Designing an antibody against Thoeris anti-defense 2

A surface that mixes hydrocarbon, charged side chains and exposed backbone poses a chemical problem: a binder gains by covering the greasy parts, but pays for each polar group it takes from water and leaves unpaired. Our site, on Thoeris anti-defense 2 from Bacillus phage SP01, is such a surface. All structures and outcomes here are computed predictions, and none comes from an assay.

The target sequence is: MKTKMSFGEALEVLKQGMQVYRSGWNGKNMFLFLKSSDALASDFGFGFGEYINEPVFGNIIFIKTADNKIHAWVPSQTDVLAEDWDIVS

The starting antibody Fv is: VH: QVQLVQSGAEVKKPGSSVKVSCKASGYTSTIPAIHWVRQAPGQGLEWMGIILPSLDYTYYNQRFKGRVTITADESTSTAYMELSSLRSEDTAVYYCARIDLFDGKDDYWGQGTLVTVSS VL: DIVMTQTPLSLSVTPGQPASISCRSSQSVLDIGRNIYFHWYLQKPGQSPQLLIYKISNRYSGVPDRFSGSGSGTDFTLKISRVEAEDVGVYYCMQSDGALLTFGQGTKLEIK

Structure prediction before any mutation:
Amino acid sequence: MKTKMSFGEALEVLKQGMQVYRSGWNGKNMFLFLKSSDALASDFGFGFGEYINEPVFGNIIFIKTADNKIHAWVPSQTDVLAEDWDIVS
Amino acid sequence: QVQLVQSGAEVKKPGSSVKVSCKASGYTSTIPAIHWVRQAPGQGLEWMGIILPSLDYTYYNQRFKGRVTITADESTSTAYMELSSLRSEDTAVYYCARIDLFDGKDDYWGQGTLVTVSS
Amino acid sequence: DIVMTQTPLSLSVTPGQPASISCRSSQSVLDIGRNIYFHWYLQKPGQSPQLLIYKISNRYSGVPDRFSGSGSGTDFTLKISRVEAEDVGVYYCMQSDGALLTFGQGTKLEIK
């Protein structure tokens, strides 16, 4: 069943570890997922500490694009204002 | 503060069904998630499924395939877990829980409901 | 299926001494395309489980700083720098993978 969420609702679902997509992405197998700062640190296997004031990762929303690549997601205003977000099942 | 209060203990016969309730008081998340977890006597914790009531979204542990149904009534702030075709192995304490896994801000568990399945 | 293996399954500790509990997941948190997080719970005698550590190393509100978590990949560790009497109970590691939660078998901690 489609959930038809606003982006605010989609963001809450992302925080619960689920993946979301726009209904308008029309079966392009595109979706967003959220990686937390701790998960990113673990994924890279190190921090930045000794270089500059010991920065840490921030949380990042990624997008899996139609060409099967993963990028940091840069939302458009139309994405943020959309109400056709749904949960990847 | 969030508080989860569950229905009382039940004794059931094999082949029957049980429905455990979990009433939430308190708030205030835009999309609360309720998990169900059980614990057989002397055993560890076993996750059963999740519901996001405001989205009518459920997801189940495949181990229970077809036997578990999780529902909610938003007007009473109550979630339900129904387990059908009960077996003696289903004897356990059943918990509902509200857990925020991203921020770690919500970790609220019901008191548990003992369900005993005996012939 | 994901299997979470804890060692030891039972631990008896003199008060004031350190304790260490290990957990190994059959599935790595290093899978970048997945939302996999690792956590620790404590179930004190007669109580419901309670969150101690979320996302590897973050202490839940009210958890004393003598508890620390670490690890990466498939191997994770909970450490208690100085065990207190109130720390008795069963410790569970837990992995979240989207909506799916998987608990370890539990480690019972007792005071010697």
């Amino acid at each position: 069943m489609k959930t038809k969420m606003s982006f605010g609702e989609a963001l809450e679902v992302l925080k619960q570890g689920m993946q979301v997509y726009r209904s308008g992405w029309n079966g392009k197998n595109m979706f967003l997922f959220l990686k937390s700062s701790d998960a990113l640190a673990s994924d890279f296997g190190f921090g930045f500490g000794e270089y500059i004031n010991e920065p840490v990762f921030g949380n990042i929303i990624f997008i899996k694009t139609a060409d099967n690549k993963i990028h940091a997601w840069v939302p458009s205003q139309t994405d943020v204002l959309a109400e056709d977000w749904d949960i990847v099942s | 503060q969030v508080q989860l209060v569950q229905s009382g203990a039940e004794v059931k016969k094999p082949g029957s069904s049980v429905k455990v309730s979990c009433k939430a008081s308190g708030y205030t998340s835009t999309i609360p998630a309720i998990h169900w977890v059980r614990q057989a006597p002397g055993q560890g914790l076993e996750w059963m499924g999740i519901i996001l009531p405001s989205l009518d979204y459920t997801y189940y542990n495949q181990r229970f395939k077809g036997r578990v149904t999780i529902t909610a009534d938003e007007s009473t702030s109550t979630a339900y877990m129904e387990l059908s075709s009960l077996r003696s192995e289903d004897t356990a304490v059943y918990y509902c829980a509200r857990i925020d896994l991203f921020d770690g801000k919500d970790d609220y568990w019901g008191q548990g409901t003992l369900v005993t399945v005996s012939s | 299926d994901i299997v979470m293996t804890q060692t030891p399954l039972s631990l008896s500790v003199t008060p004031g001494q350190p304790a260490s509990i290990s957990c190994r997941s059959s599935q790595s948190v290093l899978d970048i395309g997945r939302n996999i997080y690792f956590h620790w719970y404590l179930q004190k005698p007669g109580q419901s489980p309670q969150l101690l550590i979320y996302k590897i190393s973050n202490r839940y509100s009210g958890v004393p700083d003598r508890f620390s978590g670490s690890g990466s990949g498939t191997d994770f560790t909970l450490k208690i720098s100085r065990v207190e009497a109130e720390d008795v109970g069963v410790y569970y590691c837990m992995q979240s993978d989207g909506a799916l939660l998987t608990f370890g078998q539990g480690t019972k901690l007792e005071i010697k």

Binder residues carry H: for the heavy chain or L: for the light chain, and target residues have no prefix. Numbering is sequential along each chain. Each round mutates the parent, the best design so far, and is judged against it.

In round 1, L:N35V in CDR-L1 is predicted to make the antibody bind better. The asparagine hydrogen-bonds to the backbone of G17. Valine gives up that bond, stays against G17 and also reaches F33, so nonpolar contact seems to outweigh the loss. This variant becomes the parent.

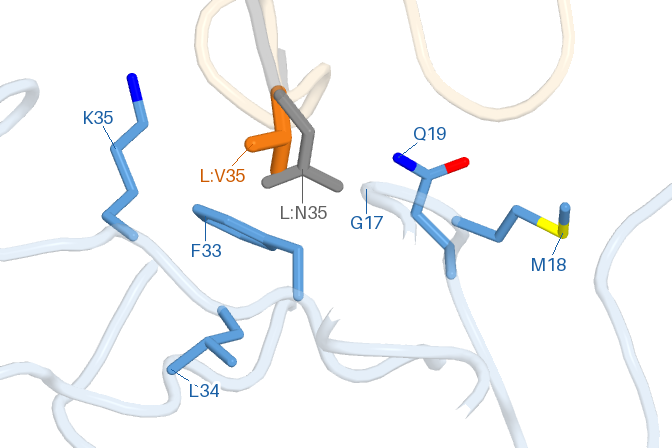
L:N35V near G17 and F33, with the old side chain gray, the new one orange and target residues blue. In every panel, a dashed line is a polar contact in that particular model; the description keeps to bonds found in a majority of the models.

In round 2, the modeled complex suggests that L:G33I, in the same loop, tightens binding slightly. Glycine only grazes Q19, F31 and F33, whereas isoleucine rests on F31 and I70, plausibly burying hydrophobic surface. L:L30 also meets D43, and the backbone of L:D31 bonds to K35. The mutation is kept.

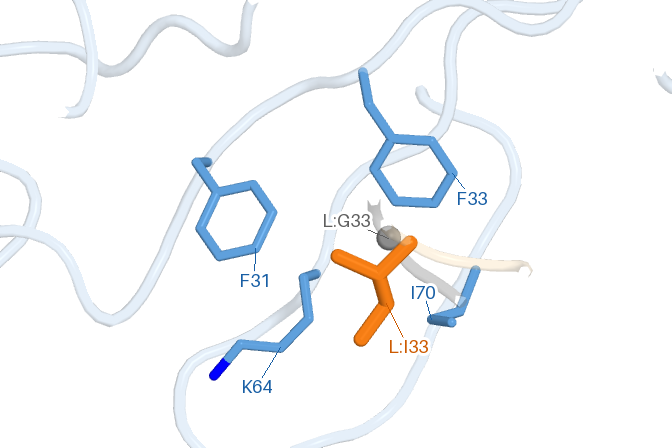
L:G33I with F31, F33, K64 and I70.

Round 3 combines H:I31T, H:L55I, L:V35N and L:Y37T, and predicted binding improves. In CDR-H1, H:T31 gives up the isoleucine's contacts with E9 and E12. In CDR-H2, H:I55 keeps M5 and gains E9, though a backbone bond to K2 goes.

The restored L:N35 leaves G17 and F33 to hydrogen-bond with S36, including its backbone. L:T37 trades the tyrosine's packing on S36 and A39 for a hydrogen bond to D38. Better polar pairing may contribute, but no single mutation can take the credit. All four pass into the parent.

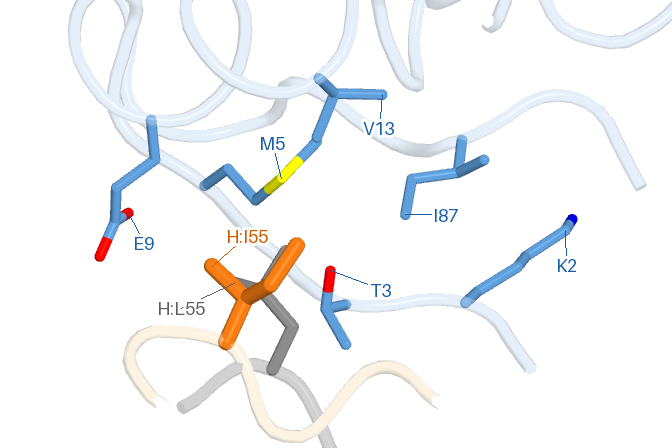
H:L55I with K2, M5, E9 and I87.

For the round 4 variant, L:A99N in CDR-L3, computed affinity falls. Alanine lies at the fringe of Q16 and M18, while asparagine presses against M18. An amide probably pays to shed water there without finding a good partner. Other contacts shift both ways, and the parent stays.

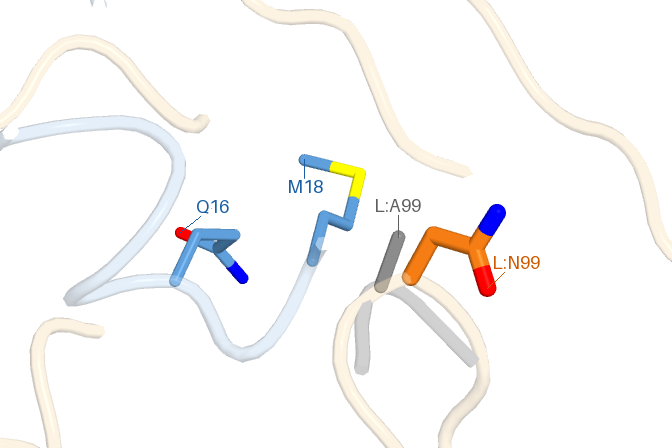
L:A99N beside Q16 and M18.

In round 5, L:I33G is predicted to make the antibody bind worse. In this parent the isoleucine covers Q19, F31 and F33, and glycine offers only a backbone hydrogen bond to Q19. This supports the idea that the aromatic patch rewards a hydrophobic cover. Isoleucine is retained.

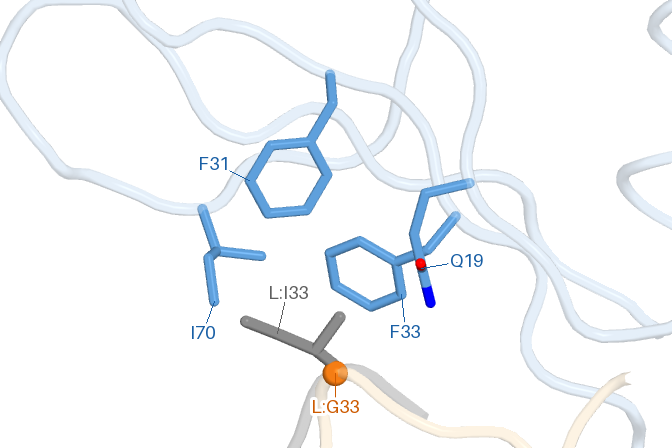
L:I33G with Q19, F31, F33 and I70.

In round 6, the model suggests that H:F102Y in CDR-H3 leaves binding about unchanged. Both rings lie against K15, L34 and N59, and tyrosine adds a hydrogen bond to N59. Such a bond replaces bonds to water, which may explain why it earns so little. The parent keeps phenylalanine.

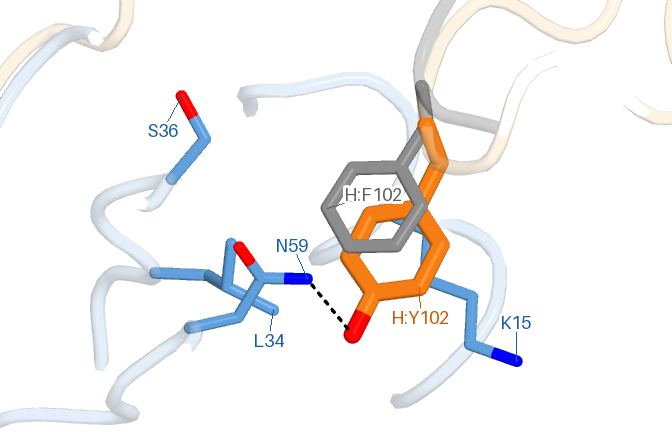
H:F102Y among K15, L34, S36 and N59.

Round 7 brings H:L52Q, L:R34D, L:N35Y and L:G98S, and predicted binding deteriorates sharply. In the parent, the L:R34 backbone bonds to K35 and L:N35 bonds to S36, while H:L52 and L:G98 skim the surface around Q16 and M18. The variant cannot be placed reliably on the target, so contacts cannot tell us which mutation does the harm. None is kept.

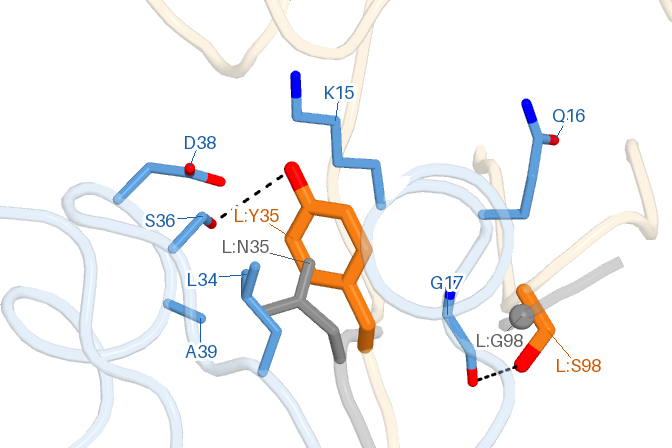
L:N35Y and L:G98S with Q16, G17, S36 and D38.

For the round 8 variant, L:A99L, expected affinity stays about level. Leucine reaches M18, which alanine hardly touches, and the L:G98 backbone bonds to Q16. Set beside round 4, this suggests that the position tolerates added hydrocarbon better than an amide, without rewarding it. Alanine stays.

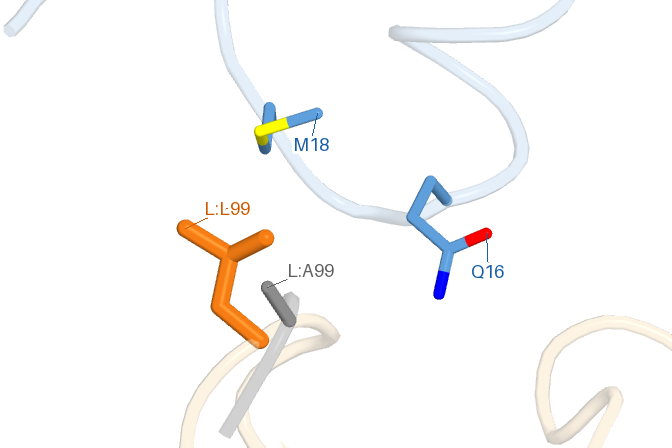
L:A99L beside Q16 and M18.

In round 9, H:Y57M in CDR-H2 is predicted to weaken binding. Tyrosine spans M18 and I87, whereas methionine keeps I87 but leaves M18 for M1 and K2. H:Y59 takes up contact with M18, yet CDR-L1 loses hydrogen bonds to K35 and the S36 backbone. A rigid ring may seat the antibody better than a flexible chain does. The parent stands.

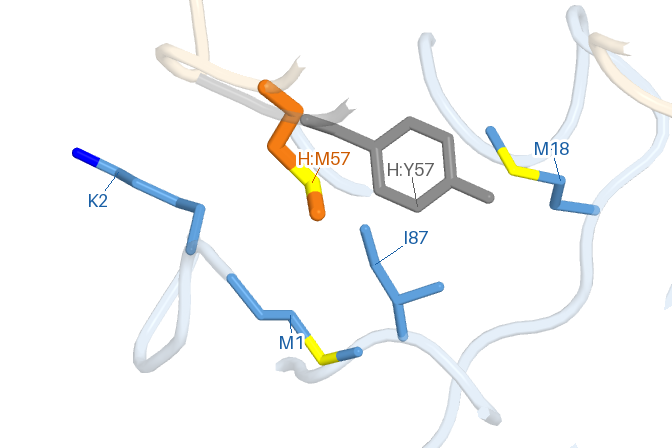
H:Y57M with M1, K2, M18 and I87.

In round 10, the modeled complex suggests that L:N35V probably loosens binding. Valine touches G17 but cannot make the asparagine's bonds to S36, and L:K55 loses its packing on D38. In round 1 the same mutation gave up a bond to G17 and gained F33, so its value appears to depend on the surrounding interface. This time it is not kept.

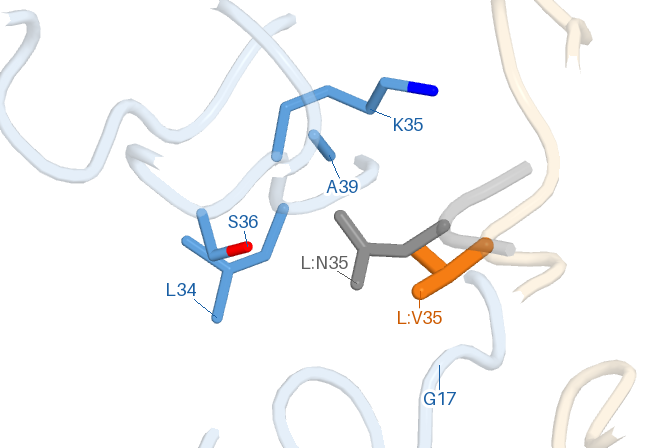
L:N35V with G17, K35 and S36.

Round 11 tries L:V29R in CDR-L1, and predicted binding slips slightly. Valine only brushes S42 and D43, and arginine finds no lasting partner, so its charge yields no salt bridge. The loop loses bonds to K35 and the S36 backbone, which suggests an indirect cost. Valine remains.

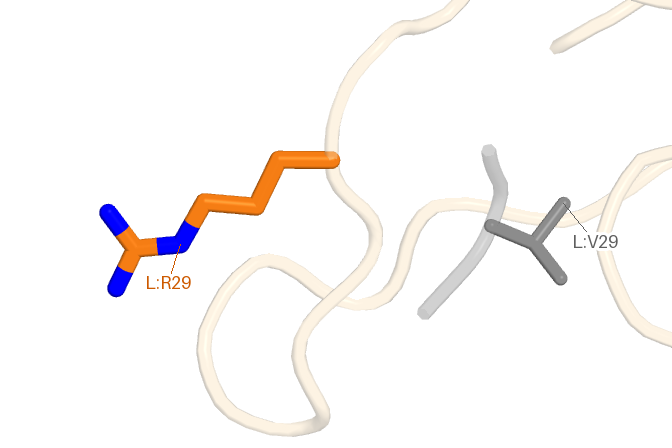
L:V29R, with the old binder laid onto the new pose and no target residue close enough to draw.

For the round 12 variant, carrying H:S54R, H:F102Q, L:I32E and L:N35S, computed affinity falls steeply. H:R54 and L:E32 replace glancing contacts with salt bridges to E12 and K35, respectively, but L:E32 also sits near the like charge of D43. H:Q102 abandons K15, L34 and N59 for G17, and L:S35 touches G17 instead of bonding to S36.

The whole pose shifts, so blame cannot be apportioned. New salt bridges evidently do not guarantee a better design, and the set is discarded.

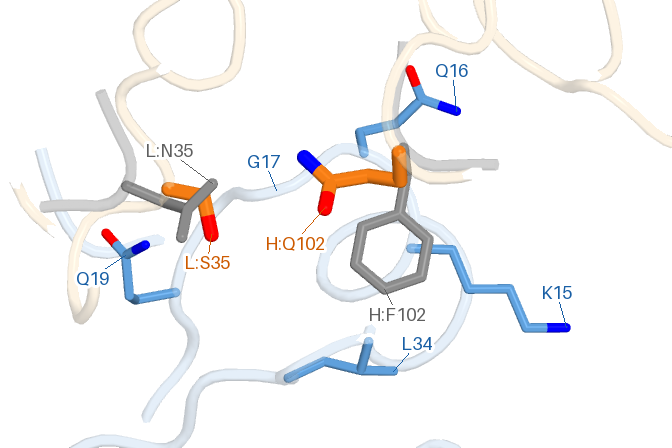
H:F102Q and L:N35S near K15, G17 and L34, with the old binder laid onto the new pose.

In round 13, L:V29T, L:I33G, L:N35V and L:T37Y together are predicted to make the antibody bind worse. L:T29 makes no stable contact, and L:G33 exchanges the isoleucine's packing for a backbone bond to Q19. L:V35 leaves S36 for G17 and F33, while L:Y37 leaves D38 to bond with the S36 backbone and lean on A39. The result agrees with rounds 5 and 10, though it isolates no mutation. The parent is unchanged.

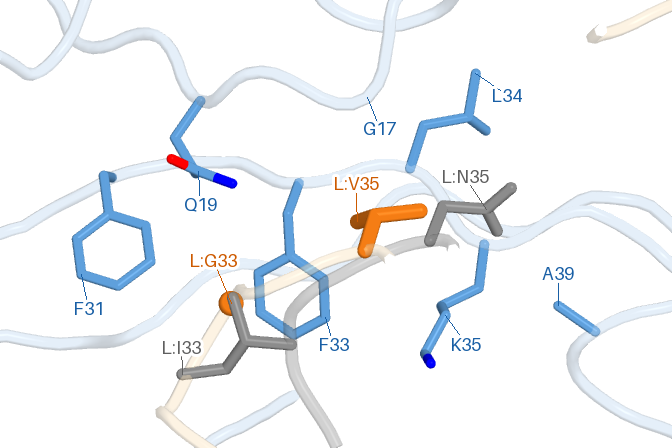
L:N35V and L:I33G with G17, Q19, F31 and F33.

In round 14, the model suggests that H:F102R loosens binding greatly. Arginine lies along K15 and bonds to its backbone, but loses the ring's contacts with L34 and N59. CDR-L1 also loses bonds to K35 and S36. Since tyrosine is tolerated here, the likely costs are lost ring packing and a positive charge beside a lysine. The mutation is dropped.

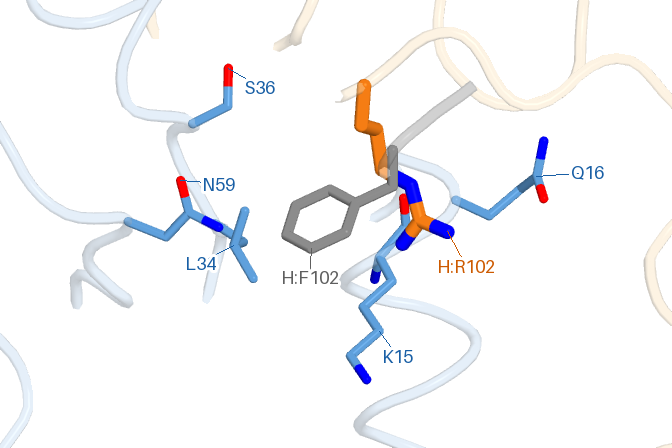
H:F102R among K15, Q16, L34 and N59.

Round 15 tries L:T37Y alone, and predicted binding holds about steady. The threonine's bond to D38 gives way to a bond to S36 and packing on A39, while L:N35 loses its bond to the S36 backbone. The two arrangements seem comparable, so this position is unlikely to explain round 3 or round 13 by itself. Threonine stays.

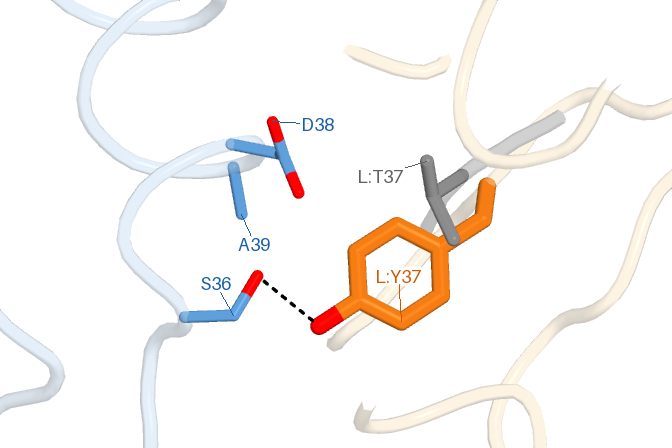
L:T37Y with S36, D38 and A39.

The best design is therefore the one from round 3, which differs from the start by H:I31T, H:L55I, L:G33I and L:Y37T. It is predicted to bind far better than the starting antibody, with moderate confidence in the modeled interface.

Its sequence is: VH: QVQLVQSGAEVKKPGSSVKVSCKASGYTSTTPAIHWVRQAPGQGLEWMGIILPSIDYTYYNQRFKGRVTITADESTSTAYMELSSLRSEDTAVYYCARIDLFDGKDDYWGQGTLVTVSS VL: DIVMTQTPLSLSVTPGQPASISCRSSQSVLDIIRNITFHWYLQKPGQSPQLLIYKISNRYSGVPDRFSGSGSGTDFTLKISRVEAEDVGVYYCMQSDGALLTFGQGTKLEIK

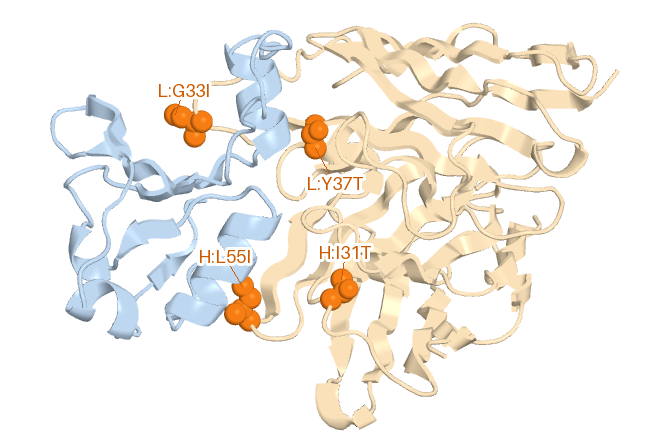
The final complex, with the target pale blue, the binder pale orange and side chains that differ from the start as orange spheres.

The predictions favor an aromatic ring at H:102 against K15, L34 and N59, tyrosine at H:57 across M18 and I87, and a hydrophobic side chain, here isoleucine, at L:33 over F31 and F33. Alongside these they favor a CDR-L1 whose backbone bonds to K35, probably with asparagine at L:35 when it can reach S36. H:I55 covers M5 and E9, although its separate worth is untested. L:37 accepts threonine or tyrosine, and L:99 accepts alanine or leucine.

The predictions argue against arginine at H:102 most strongly among single mutations, and also against methionine at H:57, glycine at L:33, asparagine at L:99 and, mildly, arginine at L:29. They give no support to adding salt bridges at the expense of the existing packing and hydrogen bonds.